An arginine in a helix of the target, poly(A) polymerase from Eubacteriales (possibly a single domain of it), marked the site addressed by this nanobody. Around it lay acidic residues, a serine and a stretch of hydrophobic side chains. All structures and outcomes described here were predicted computationally, and none was checked by experiment.

Target sequence: MKLFNIDNSEEFFDVVNECKDKVELVKKDGSRIDLKSKLTQNILSIDGHFSELQLALHNREDISKLLAYAIDTKYIA

Starting nanobody: QVQLQESGGGLVQPGGSLRLSCAASGSTSSILEIGWYRQPPGKQREWVATILFNGDTFYADSVKGRFAISRDNAKNTVYLQMNDLKPEDTAVYYCNALTRTSESWGQGTQVTVSS

Here is the predicted structure of the unmutated complex.
């Protein structure tokens, strides 16, 4: 799931934390970062904005939850 | 309202392939997600794969690398390509469509993987 121009990182991570399974950021080199890690959230929240995130999801309900959020915020095209 | 019709099920040997089709009609422009689910004999229905309105795809770990979900927008049809089929893939396969307010199911198509 590709998301764009996330301007409220705190709200985004609140939604990520509500997911049942892991939510991974996929980097350009194909490596993955666990977005449920509090340390990772603190590091990534320094700028408060994300221009583009590529997410890997593993649970159907989490897919639907994040899709609904992304549509409502217009973070998905 | 969205209506869904599955097709392409059948009997296949282990290692074989099948392509399932899910034809959508009605309010198809409101569809956010189309998913494939399966119900093995005597078991609960389980999620298999999902394609989003923007083309993003997701797979259950049990089918990743063997199954591929795709869409033909001109035909309003979603496909499930199933390769390297195993006896444990035996199930009734259902497609499902989600809008913001509704969920629609197809009637199911039987897939049997047996020698």

Numbering runs sequentially along each chain, without an antibody scheme. In the starting model, binder framework residues Y37 and W47 met target R60, while E33 hydrogen-bonded to target S64. Binder L32, L52, F53 and F58 covered a hydrophobic surface that included target I63, L67, I71 and I76. Substitutions always refer to the binder, and each design was made from and compared with the current lead, initially the starting nanobody.

The first design combined G55->N with L98->R, and the predicted effect was positive. L98, in CDR3, had only grazed target R60 and S64. R98 formed a salt bridge with target E61, hydrogen-bonded to S64 and lay against R60 despite their like charges. Binder E33 also gained a salt bridge to R60, and binder T50 a hydrogen bond to it. Position 55, in CDR2, made no lasting contact before or after, so the arginine was the likelier cause, though it was not tested alone. This design became the current lead.

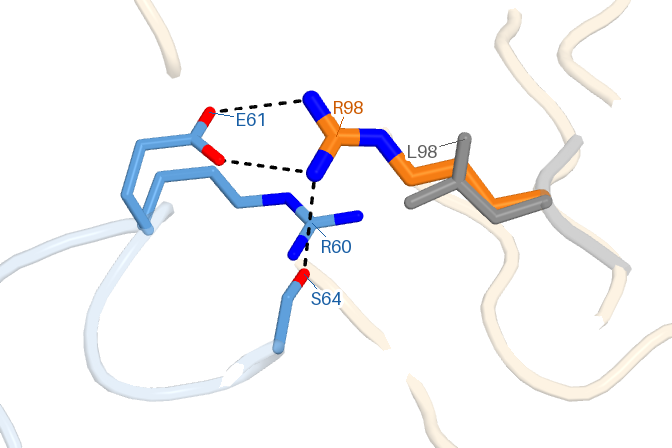
L98->R beside target R60, E61 and S64, with the old side chain in gray, the new one in orange and target residues in blue. Throughout, dashed lines are the polar contacts of just the one model drawn; the discussion ignores those that don't recur across predictions.

Pairing D56->F with R98->H had a strongly negative predicted effect. D56, in CDR2, had touched target M1 and hydrogen-bonded to the backbone of K2. Phenylalanine cannot make that side-chain bond, and histidine is shorter than arginine and mostly uncharged. No reliable pose emerged, so these explanations remained inferences.

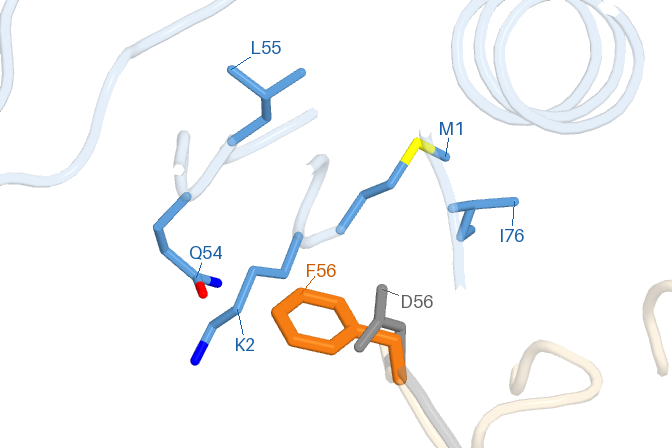
D56->F near target M1, K2 and I76.

For R100->I, the predicted effect was large and negative. R100, in CDR3, had formed a salt bridge with target D72, whereas isoleucine made no stable contact, suggesting that the charge pair mattered.

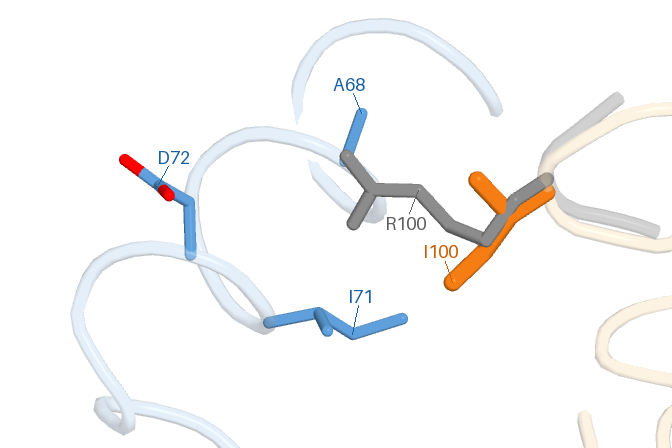
R100->I near target A68, I71 and D72.

E33->N together with R98->K gave a strongly negative prediction. E33, in CDR1, had bonded to target R60 and S64 and rested against L67. Asparagine is shorter and neutral, while lysine keeps arginine's charge but offers fewer hydrogen-bonding options. The complex could not be placed with confidence, and neither substitution could be singled out.

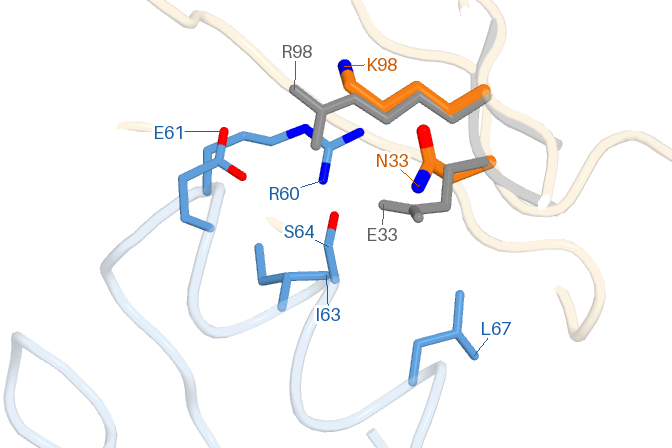
E33->N and R98->K, laid onto the earlier design's pose, with target R60, E61, S64 and L67.

The predicted effect of L32->F was strongly negative. Both side chains at this CDR1 position touched target I71, but binder E33 no longer packed against target S64, and binder T50 lost its hydrogen bond to target R60. The bulkier ring may have disturbed the neighbouring polar contacts.

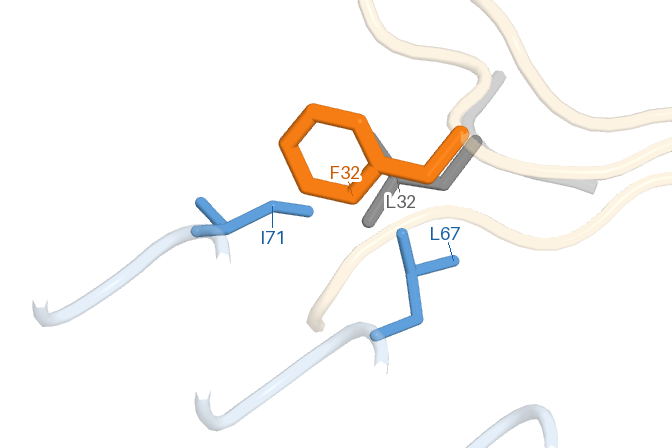
L32->F beside target L67 and I71.

F58->W produced a large negative effect in the model. Tryptophan kept this CDR2 position's contacts with target M1, L57 and I63 and added A56, while binder L52 reached target I63. However, binder D56 lost its hold on target M1 and the K2 backbone. The extra bulk seemed to come at the expense of that attachment.

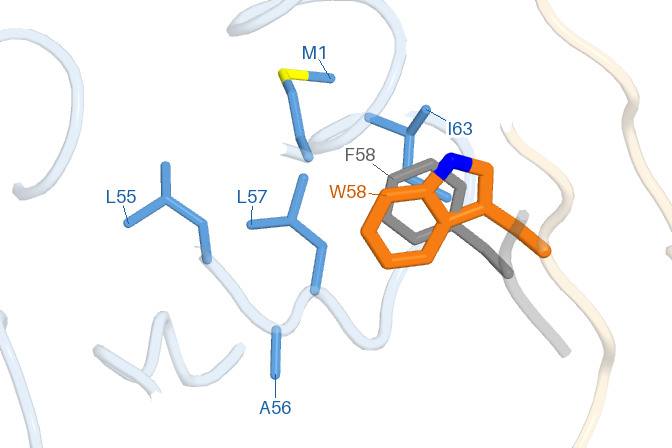
F58->W among target M1, A56, L57 and I63.

With T50->W and R98->I, the prediction was sharply negative. In CDR2, W50 lay against target R60 and I63 but gave up threonine's hydrogen bond to R60. I98 only brushed target R60 and S64, with no bridge to E61. Binder E33 also lost its salt bridge, and binder D56 its contact with target M1. Hydrophobic side chains appeared to be a poor exchange for this polar network.

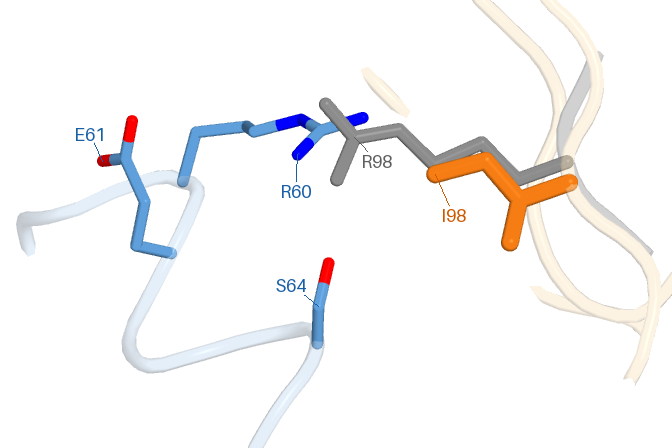
R98->I beside target R60, E61 and S64.

A design carrying L52->M and R98->E had a strongly negative predicted effect. L52, in CDR2, had rested on target L67, and methionine is a more flexible replacement. The charge reversal at 98 would place an acid near target E61, plausibly turning attraction into repulsion, but there was no dependable pose to confirm this.

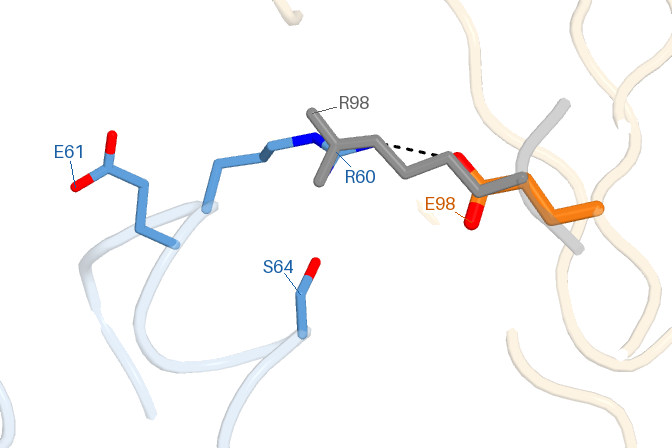
R98->E near target R60, E61 and S64.

The predicted effect was large and negative for L52->F with N54->R. The original CDR2 residues had touched target L67 and I76, respectively. Enlarging both may have crowded this hydrophobic surface, although the model settled on no clear arrangement.

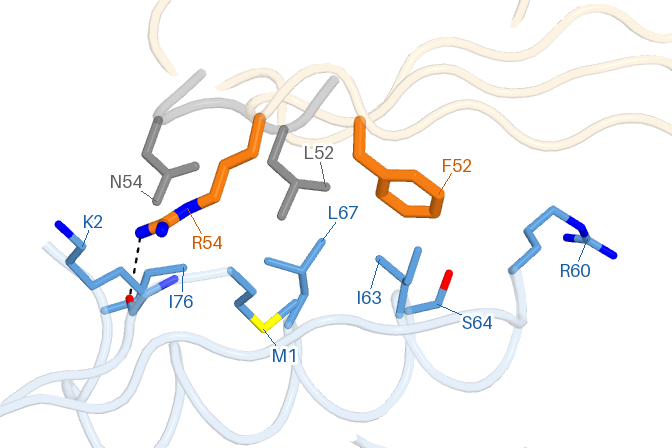
L52->F and N54->R near target I63, L67 and I76.

L32->S combined with E33->D gave a heavily negative predicted effect. Where leucine had packed against target I71, serine scarcely reached L67 and I71. D33 still touched target L67 but bonded to neither R60 nor S64, suggesting that the same charge on a shorter side chain was insufficient. A new contact between binder L52 and target M1 did not compensate.

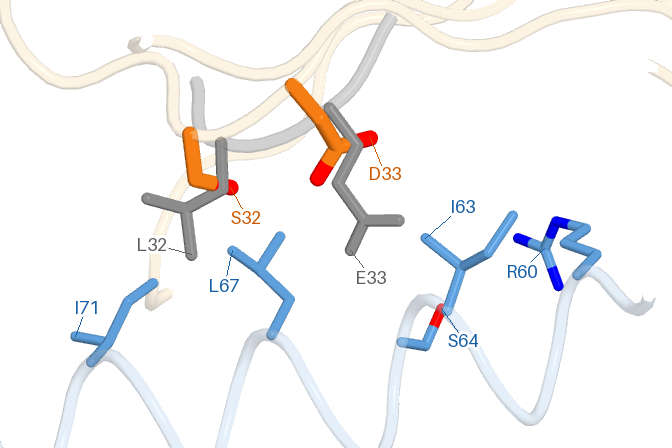
L32->S and E33->D with target R60, S64, L67 and I71.

For F53->W with R98->S, the predicted effect was strongly negative. In CDR2, F53 had covered target L67 and I76, and tryptophan extended this to I71 and A77. S98, however, made only marginal contact with target R60, and binder E33 came away from target S64 and L67. These losses probably outweighed the wider coverage, leaving tryptophan's own effect unknown.

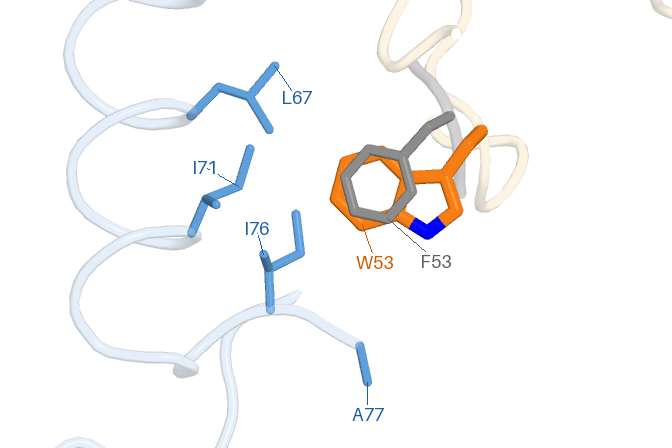
F53->W against target L67, I71, I76 and A77.

R100->P had a negative predicted effect. Like isoleucine, proline gave up the salt bridge to target D72 and made no persistent contact in its place. The contacts did not explain why the penalty was smaller here.

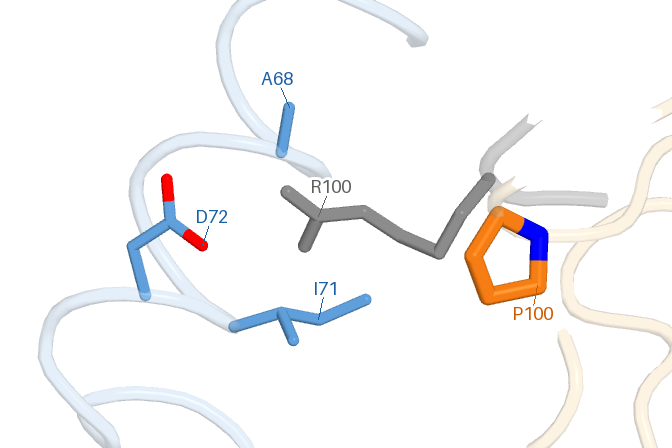
R100->P near target A68, I71 and D72.

Introducing D56->H and F58->Y resulted in a large negative predicted effect. Y58 preserved the packing against target M1, L57 and I63 and added a hydrogen bond to the M1 backbone. H56 touched target M1 and K2 but lacked aspartate's bond to the K2 backbone. That loss was a plausible cause, though the substitutions were not separated.

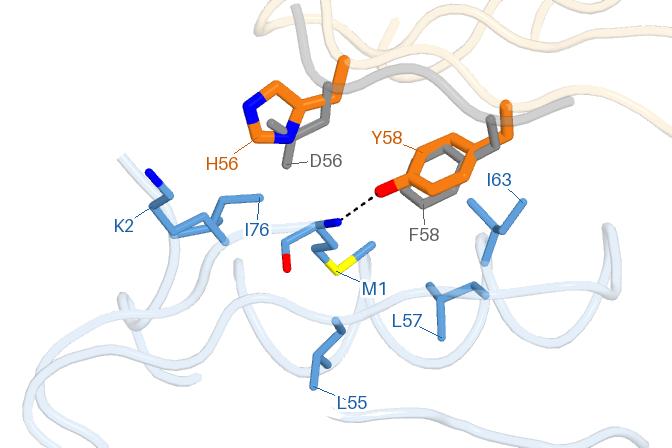
D56->H and F58->Y with target M1, K2, L57 and I63.

For D56->E, the predicted effect was positive. Glutamate retained the contact with target M1 and the hydrogen bond to the K2 backbone, and binder N54 gained a hydrogen bond to the backbone of target A77. The extra methylene may have let CDR2 settle more favorably while keeping its carboxylate in place. This design became the current lead, carrying N55, E56 and R98.

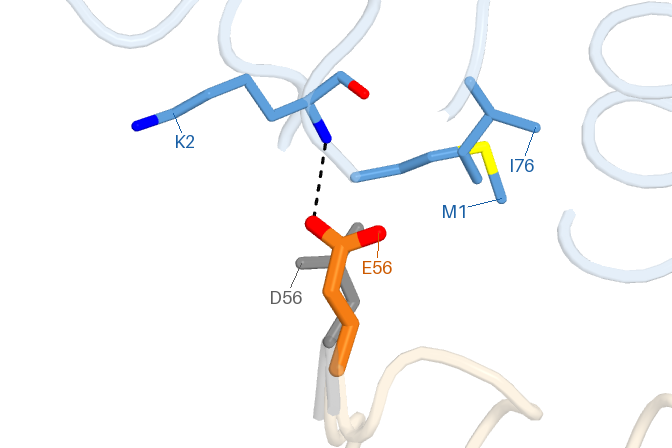
D56->E beside target M1, K2 and I76.

L52->R proved strongly negative in the prediction. Leucine had sat against target L67, and the variant yielded no trustworthy pose. A long, charged side chain was probably ill suited to this hydrophobic spot.

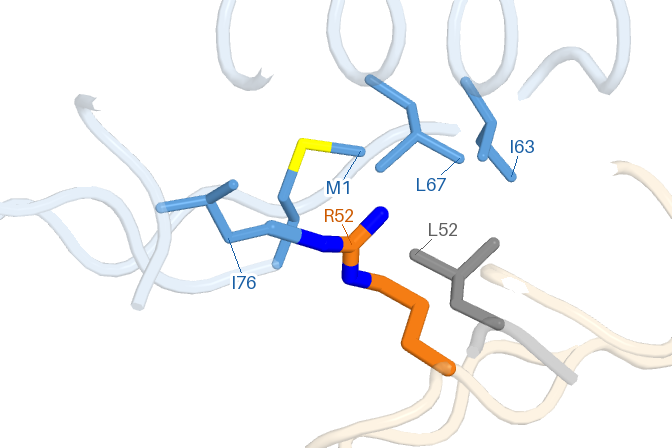
L52->R near target I63, L67 and I76.

The predicted effect of E33->Q with L52->I was negative. I52 touched target L67 as leucine had. Q33 kept the hydrogen bond to target S64 and the contact with L67 but, being neutral, lost the salt bridge to R60, against which binder Y37 now packed. The missing charge was the likelier cause, although a contribution from isoleucine could not be excluded.

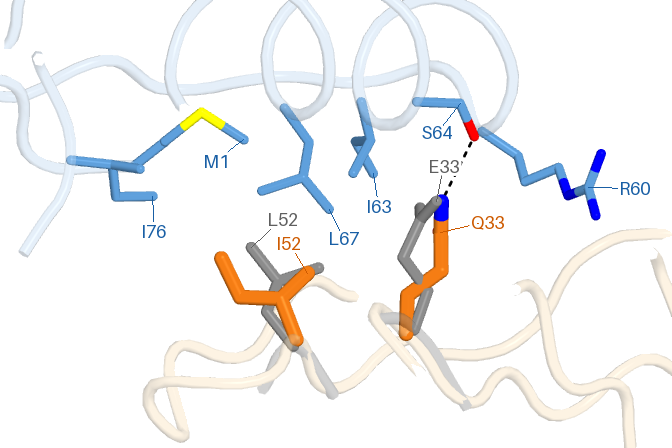
E33->Q and L52->I with target R60, S64 and L67.

The best design overall carried G55->N, D56->E and L98->R. Its predicted improvement over the starting nanobody was large, and its interface was modelled with confidence.

Final nanobody: QVQLQESGGGLVQPGGSLRLSCAASGSTSSILEIGWYRQPPGKQREWVATILFNNETFYADSVKGRFAISRDNAKNTVYLQMNDLKPEDTAVYYCNARTRTSESWGQGTQVTVSS

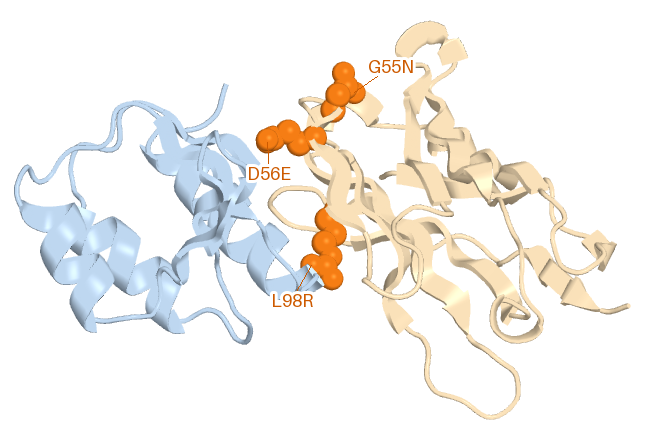
The whole final complex, with the target in pale blue, the binder in pale orange and side chains that differ from the start as orange spheres.

For this target, the predictions favored a polar network around R60: glutamate at binder position 33 for target R60 and S64, threonine at 50 for R60, and arginine at 98 for E61 and S64. At the edges, they favored binder R100 opposite target D72, and binder E56 and N54 bonding to the backbones of target K2 and A77. The hydrophobic surface was best served by binder L32 on target I71, L52 on L67, F53 on L67, I71 and I76, F58 on M1, L57 and I63, and W47 on I63 and R60.

The predictions argued against larger rings at binder positions 32 and 58, arginine at 52 and loss of the charge at 100. Shortening or neutralizing E33, removing the acid at 56 and replacing R98 were also disfavored, although these were seen only in paired substitutions. Added hydrophobic contact was best avoided wherever it cost an existing salt bridge or hydrogen bond.